A minibinder for an SMI1/KNR4 family protein

The surface that this binder covered on its target, an SMI1/KNR4 family protein, had a greasy middle and a more polar rim. Methionines, leucines and aromatic rings from helices and strands formed the middle, while the rim offered acidic side chains and exposed loop backbone. All the structures and binding outcomes here came from computation, and none from measurement.

The target's sequence was MTDLIRAWERIEAWLREHQCTSALSSLHPPASEEAVQSLQDALAYPLHPDLLQWLSIHGGAPLYRAPVWPGGHVPYDVDVLAGGPEYMEEMLEEFSEQRAEDPEHWAQDPWADPLWLPVAGTNTGESLLVDHRPGDTYGSVIEVDYEGNEVTAVRWRSLGEMVRLMAESLESGLPMPYSNQYVRVPRLDEGPPRSLDWKLEKVENQG

The 68-residue binder began as MKKKKYFFVVEFENGEKRIYPFNPLDYLSLYLYALMIKYLEKEGKNFSAYVIIKDEDGNEKKIFILKK

Here is the predicted structure of the unmutated complex.
């Protein structure tokens, strides 16, 4: 229950020790009970417990600020998340004619599930999602890339696992798991203030 | 059926554009672009958001989602 929270405390201690304070200052305070309830009310399914733990620490961050999540992802602002579903429905209506005009074209590219909740994003079009489908994949962290490369890839079994692996990697200096072919290696850029970057490296380059 | 290409565009007042692929049948695509618009509004940015539809002959149609 508190595993994600304690792992995040380790990450924050590490960031402060290494002069990486800009990312910490950009994170919002804990989400209010009202903000979490608004997000919950906007969804047709209960929020995953790991997300509740995360939101109890921070209510996300402003867009494109110095992120600490792997791959340059910024965790989404809780109020933005709460407003997303209604605005998405408005966009669906706006494009209803186009959707009806060419249904076979769009049926060729279904790669998303309504129970996948976006939870973080980058300034280059990637996003992290939490899978809310009941069953074996529940809680999985999925990464999508809109720029024509990979459509979806399961990265971690849960958000809690992602955060734990981040903390272990920072403290040891060793890479964190990412995919069969790549790992994420923590690197500090020059400051001030310093920033943390999770560099993508091939597994083969490790001896 | 003829294949059309759809692009989601955010254009800022300084002329900068961010262009993304768009699929109106894909809930995630619509959701992420909706989140991006809400984010930019919350941060007080001045921008327009629209979709460009290109057909096989190169003709373009623009559908505004938000004008600044």
């Amino acid at each position: 229950m508190t595993d994600l929270i304690r792992a995040w405390e380790r990450i924050e201690a590490w960031l402060r020790e290494h002069q990486c304070t800009s990312a910490l200052s950009s994170l919002h305070p804990p989400a209010s009970e009202e903000a979490v309830q608004s997000l919950q009310d906007a969804l047709a399914y209960p929020l995953h417990p790991d997300l509740l733990q995360w939101l109890s620490i921070h209510g996300g961050a402003p867009l494109y600020r110095a992120p600490v999540w792997p791959g340059g992802h910024v965790p989404y602002d809780v109020d933005v998340l709460a407003g997303g579903p209604e605005y998405m429905e408005e966009m669906l209506e706006e494009f209803s004619e186009q959707r009806a005009e060419d249904p076979e074209h769009w049926a060729q590219d279904p790669w998303a599930d309504p129970l996948w909740l976006p939870v973080a994003g980058t300034n280059t079009g990637e996003s992290l999602l939490v899978d809310h489908r009941p069953g074996d994949t529940y809680g999985s962290v999925i990464e999508v890339d809109y720029e024509g490369n990979e459509v979806t890839a399961v990265r971690w079994r849960s958000l809690g696992e992602m955060v734990r692996l981040m903390a272990e990697s920072l403290e040891s200096g060793l890479p964190m798991p990412y995919s069969n072919q790549y790992v994420r290696v923590p690197r500090l850029d020059e400051g001030p203030p310093r920033s943390l970057d999770w560099k993508l490296e091939k597994v083969e380059n490790q001896g | 059926m003829k294949k059309k290409k759809y692009f989601f565009v955010v254009e800022f007042e300084n002329g900068e554009k961010r262009i993304y692929p768009f699929n109106p049948l894909d809930y995630l695509s619509l959701y992420l672009y909706a989140l991006m618009i809400k984010y930019l509004e919350k941060e007080g940015k001045n921008f327009s958001a629209y979709v460009i539809i290109k057909d096989e002959d190169g003709n373009e149609k623009k559908i505004f989602i938000l004008k600044k």

The binder laid its helix across that surface, with its strands and loops alongside. Each mutant was built from the best design so far, which we'll call the working design, and compared with it.

For K38D, the computed outcome was weaker binding. The lysine, on the binder's helix, had rested against target Y87, and the mutant could not be placed reliably. Aspartate lacks lysine's long hydrocarbon stem, so it was probably a poor partner for that ring. We kept the lysine.

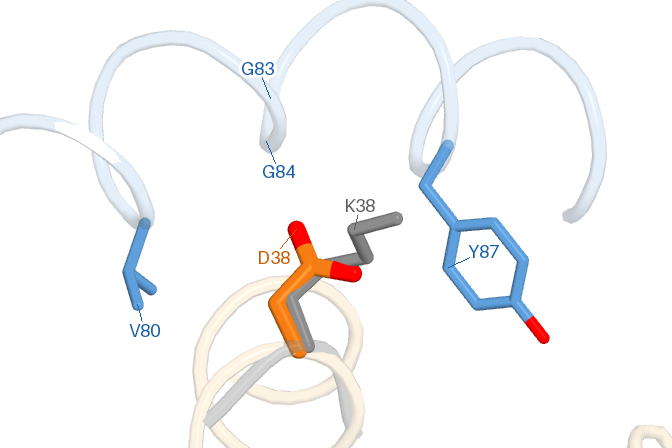
K38D laid onto the earlier design's pose, with the old side chain in gray, the new one in orange, and target V80, G83, G84 and Y87 in blue. Dashes in these pictures mark polar contacts in a single prediction; only those that persist from model to model count as bonds in the text.

The L40K mutant showed greatly reduced predicted binding. This helix leucine had leaned on target L63, and again no trustworthy pose emerged. Putting a charge into a hydrophobic contact was the likely cost, and leucine stayed.

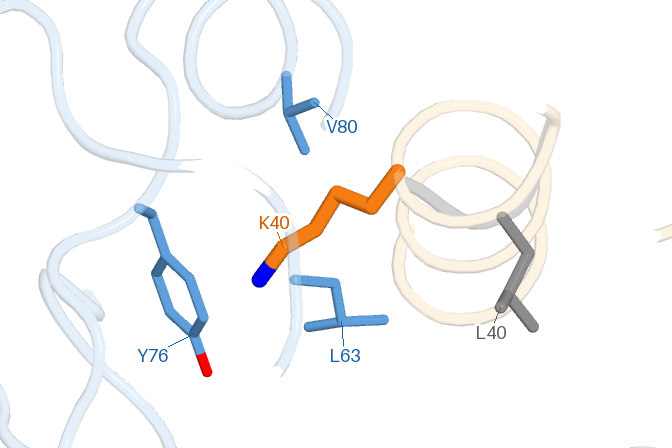
L40K laid onto the earlier pose, beside target L63, Y76 and V80.

Should the binder carry Y39E, its affinity was expected to hold steady. The helix tyrosine had spread across the target's A61 to L63 loop, Y76, D77 and V80, hydrogen bonding to the backbone of A61 and D77. Glutamate lost those bonds but still touched L63, Y76 and V80. The ring seemed dispensable, though with no gain the mutation was left behind.

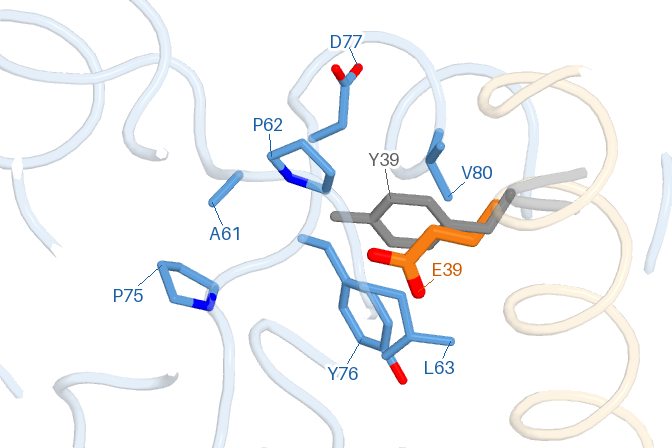
Y39E among target A61, P62, L63, Y76, D77 and V80.

Next came Y20H+E43Y+I53V, predicted to be a far looser binder than the working design. Binder Y20 and I53, both on strands, had only grazed the target, whereas E43 on the helix had hydrogen bonded to the backbone of target L63. Losing that bond may have mattered, but with an uncertain pose and simultaneous mutations, we could not assign blame. None was kept.

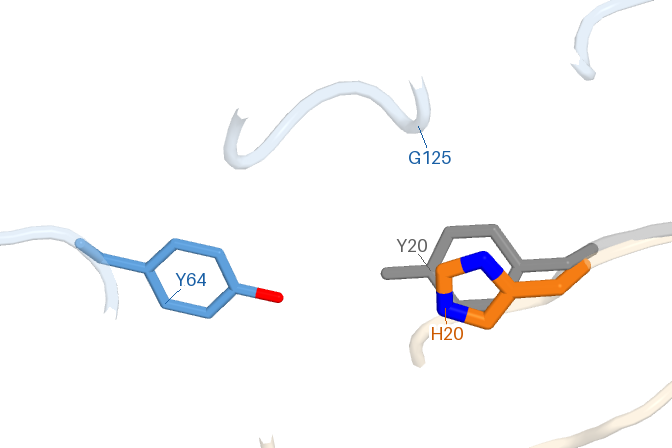
Y20H laid onto the earlier pose, near target Y64 and G125.

For Y39Q, the calculation gave tighter binding. Glutamine preserved the tyrosine's hydrogen bonds to the backbone of target A61 and D77, and still touched L63 and V80. Elsewhere, binder Y20 gained a hydrogen bond to the backbone of target N123. Unlike glutamate, glutamine can donate hydrogen bonds, and doing so with less bulk than tyrosine may have let the binder settle more closely. This became the working design.

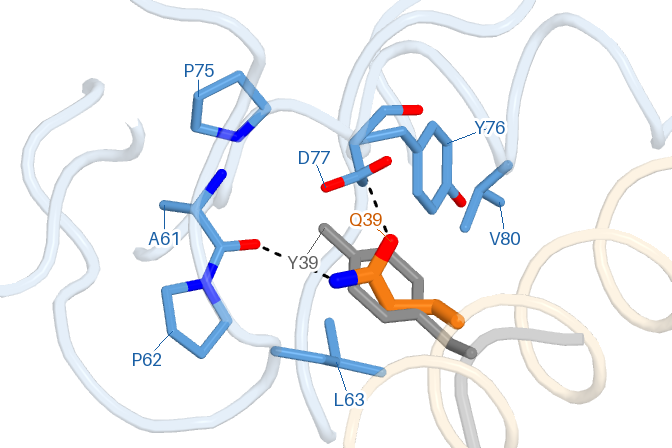
Y39Q with target A61, L63, Y76, D77 and V80.

The Y27W+L35P+I65A mutant showed reduced binding in the model. It took a different pose, in which the tryptophan, early in the binder's helix, kept tyrosine's contact with target M88 and reached G84, P85, P118 and the backbone of W116. Meanwhile binder position 35 let go of target Y76, V80 and P118, and strand position 65 let go of M91 and F95. A mid-helix proline and a shortened hydrophobic side chain were both plausible culprits, and we dropped the whole set.

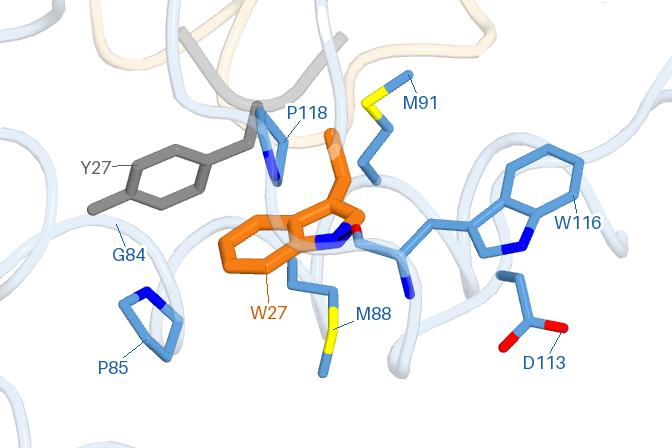
Y27W, with the old binder laid onto the new pose, near target G84, P85, M88, W116 and P118.

With L66F, affinity was expected to stay where it was. On the binder's last strand, leucine and phenylalanine alike only brushed target Y87, so the ring apparently had little to work with. Leucine remained.

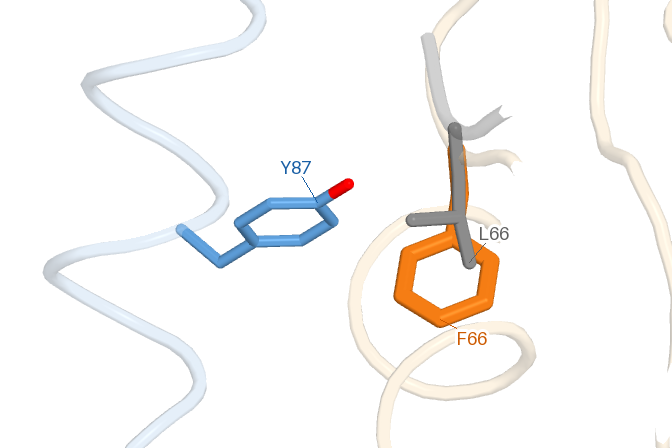
L66F near target Y87.

Then we had D26N, modelled to bind about as tightly as the working design. In the loop before the binder's helix, aspartate had hydrogen bonded to target Y146. Asparagine bonded to target D109 instead and touched W111. It looked like an even trade, and was not adopted.

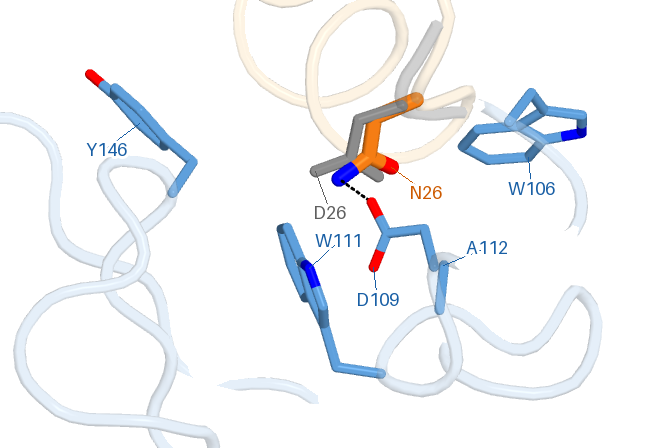
D26N with target D109, W111 and Y146.

The computed result for E43A was weaker binding. Glutamate had lain against target P62 and L63 and hydrogen bonded to the L63 backbone, while alanine made no lasting contact. Binder Q39 also lost its bond to the backbone of target D77. Position 43 therefore seemed to secure this end of the helix, and glutamate stayed.

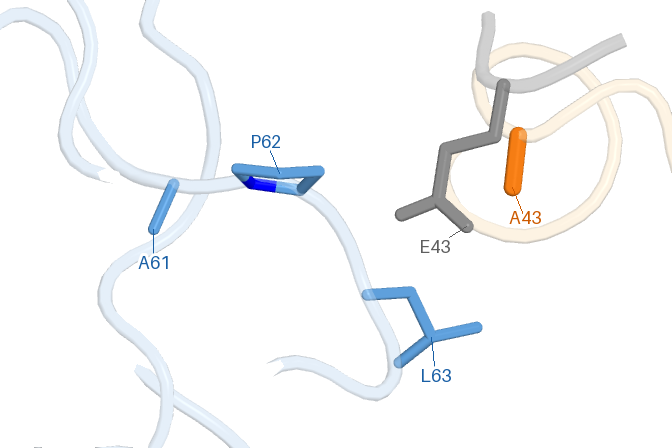
E43A beside target A61, P62 and L63.

The L30Q mutant showed unchanged predicted binding. On the binder's helix, glutamine lay against target M91 and L92 just as leucine had, perhaps because its stem could supply the contact while its polar tip reached water. The working design kept leucine.

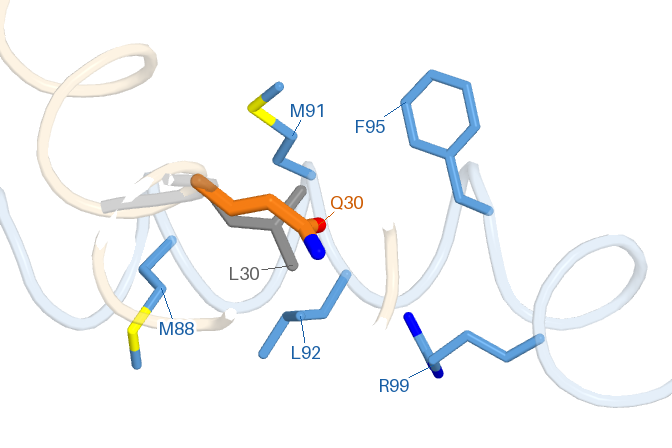
L30Q near target M88, M91, L92 and F95.

Should the binder carry Y27R, its affinity was expected to rise sharply. The tyrosine had touched target M88, W106 and P114. Arginine held on to M88, added L92 and formed a salt bridge with target E89, while its backbone hydrogen bonded to target D109. Arginine probably suited this boundary between greasy and acidic surface because it offers both a hydrocarbon stem and a positive tip. We carried it forward.

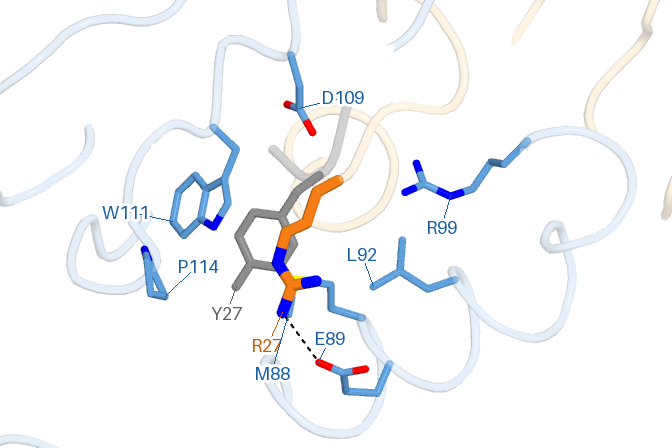
Y27R with target M88, E89, L92, D109 and P114.

The next mutant, L25P+K38L+E43D, was predicted to be a tighter binder than the working design. In the binder's loop, leucine had contacted target F95, Q98 and R99, whereas proline sat against H105 and W106. On the helix, L38 kept lysine's contacts with target V80 and Y87 and added G83, and D43 preserved the bond to the L63 backbone. Proline may have stiffened the loop, and leucine may have fitted its nonpolar neighbours better, but no mutation was tested alone. All were carried forward together.

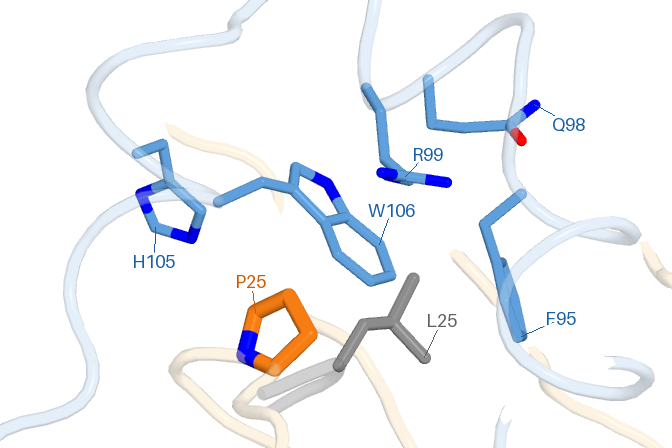
L25P among target F95, Q98, R99, H105 and W106.

For Y20R+A34L+I63M, the model gave weaker binding. Arginine on the binder's strand exchanged tyrosine's hydrogen bond to the backbone of target N123 for one to T124. On the helix, L34 added target M91 to alanine's contacts with Y87 and M88, but binder F8 lost M91. Binder M63 touched target F95 and Q98, as isoleucine had. Crowding at position 34 was one possible explanation, and the set was discarded.

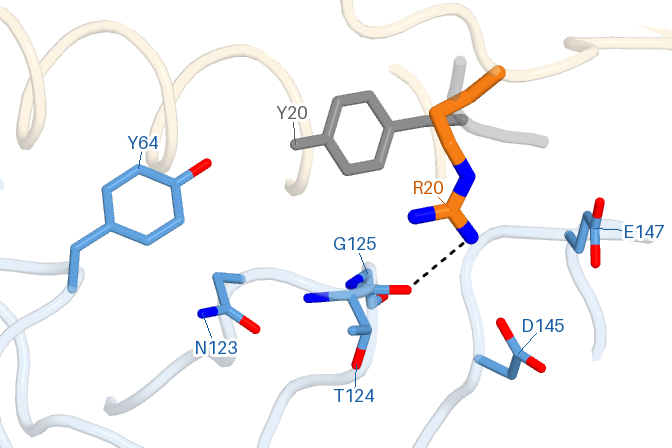
Y20R near target Y64, N123, T124 and G125.

The F12V+A34I+I53Q mutant showed much reduced predicted binding. On the binder's strands, valine scarcely reached target Y64, which phenylalanine had lain against, and glutamine gave up isoleucine's contact with target Q98. The larger residue at 34 again reached target M91 as binder F8 lost it. Crowding, lost contacts or a disturbed binder core could each have contributed, and we kept none of these mutations.

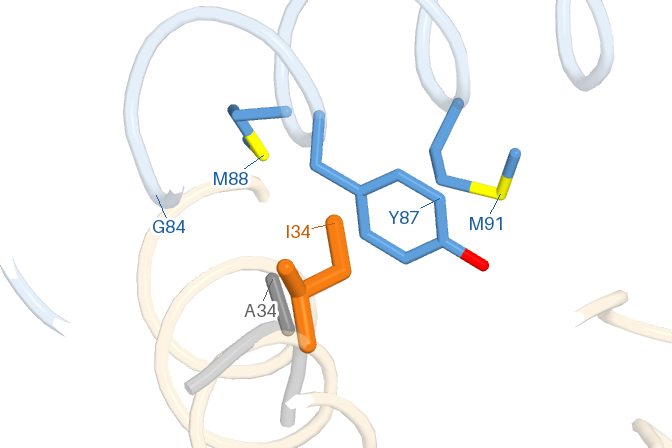
A34I against target G84, Y87, M88 and M91.

With A34I+Q39I+K42R, affinity was expected to fall steeply. The pose shifted, and I34 once more reached target M91. Binder Q39 had by now been hydrogen bonding to both backbone and side chain of target D77, which isoleucine's side chain could not do. Further along the helix, arginine touched target D79 but lost lysine's salt bridges to D77 and D79. Losing this polar grip was a likely cause, though the enlargement at 34 clouded the comparison. The working design stood.

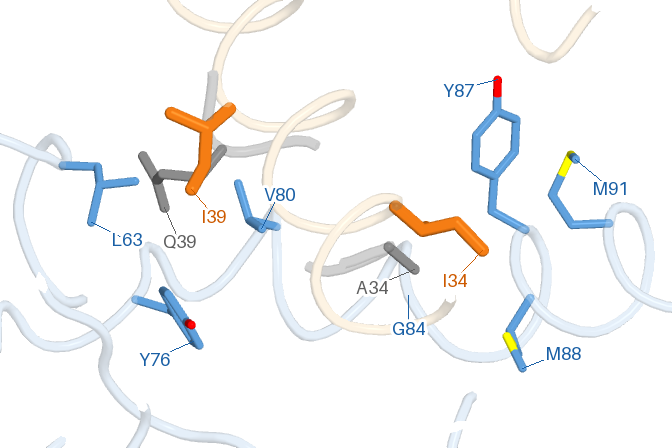
Q39I and A34I with target L63, Y76, V80, Y87, M88 and M91.

Then came Q39K, computed to bind about as tightly as the working design. Lysine replaced glutamine's hydrogen bonds to target D77 with a salt bridge, and bonded to the backbone of target A61. One flexible donor apparently substituted for another, and glutamine stayed.

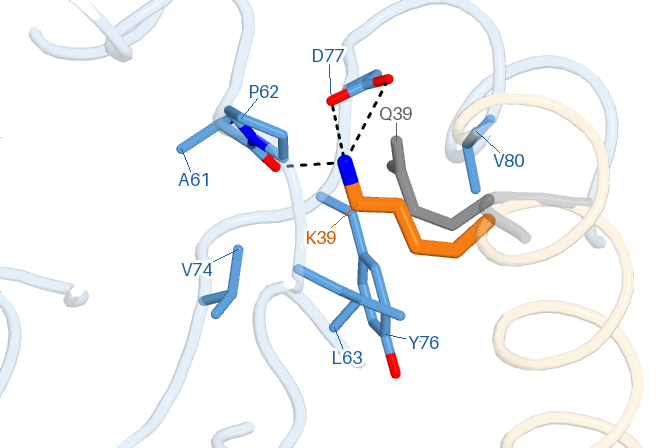
Q39K with target A61, P62, L63, Y76 and D77.

The calculation for L40M gave unaltered binding. Methionine covered target L63 and Y64 as leucine had. Set beside the lysine mutant, this suggested that the site needed hydrophobic character more than an exact shape. We kept leucine.

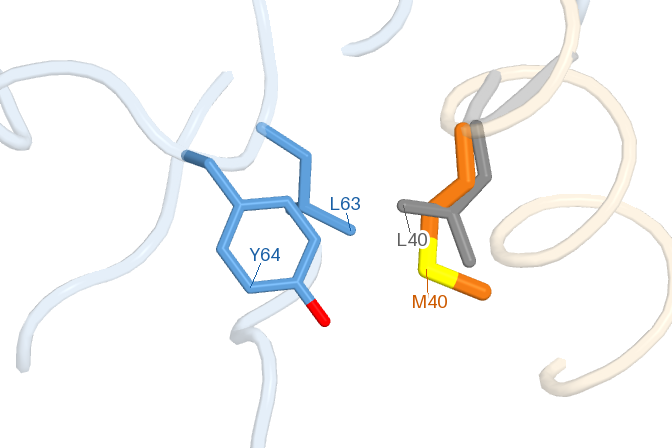
L40M against target L63 and Y64.

The R18I+I37L+L40N mutant showed greatly reduced binding in the model. It adopted a different pose, in which binder position 18, a marginal strand contact before, had no stable partner, and helix position 37 left target Y87 and M91. Asparagine at 40 abandoned target L63 and Y64 for a hydrogen bond to the N123 backbone. That fitted a hydrophobic preference at 40 without isolating it, and the set was dropped.

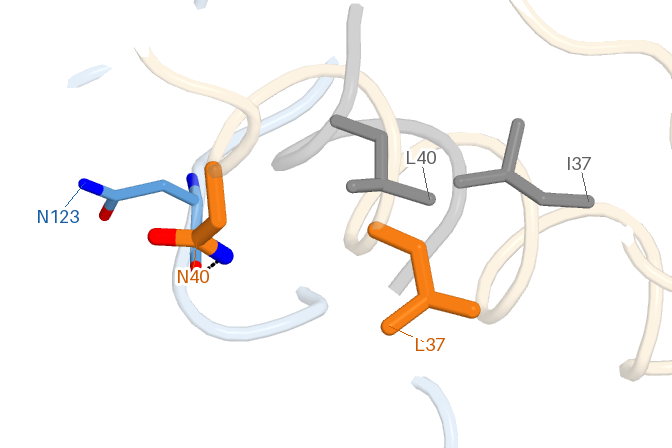
I37L and L40N, with the old binder laid onto the new pose, near target N123.

The best design overall thus carried L25P+Y27R+K38L+Y39Q+E43D. It was predicted to bind far better than the starting design, with a confidently modelled interface.

Its sequence was MKKKKYFFVVEFENGEKRIYPFNPPDRLSLYLYALMILQLEKDGKNFSAYVIIKDEDGNEKKIFILKK

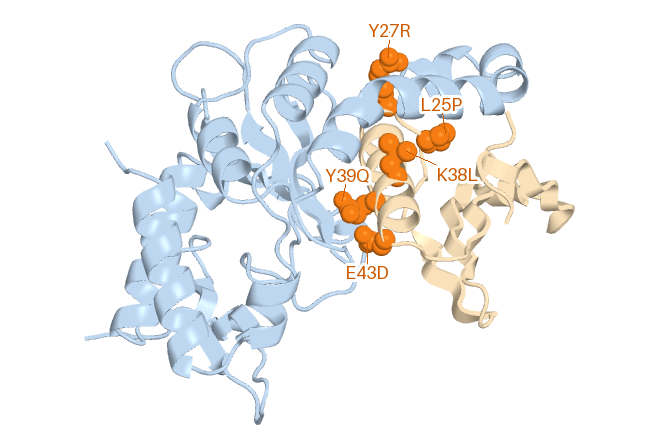
The final complex, with the target in pale blue, the binder in pale orange, and side chains that differ from the start as orange spheres.

So what did this target want? The predictions favored a helix with a hydrophobic face. Binder L28, Y31, L32 and L35 covered the region around target W111, P118 and V144, although none was tested alone, while I37 and L38 met target Y87, and I65 on the strand met M91 and F95. Position 40 called for leucine or methionine against target L63 and Y64. Every mutant that enlarged A34 was predicted to bind less well, though always with other mutations present.

Around that face, the predictions favored well-placed polar groups: above all arginine at binder position 27 for target E89, then glutamine or lysine at 39 for target D77, and a carboxylate at 43 for the L63 backbone. The best design also kept K42 against target D77 and D79 and set P25 against H105 and W106, while positions 26, 30 and 66 tolerated the substitutions tried. The predictions argued against aspartate at 38, lysine at 40 and alanine at 43, and, less firmly, against proline in mid-helix or giving up the polar grip on target D77.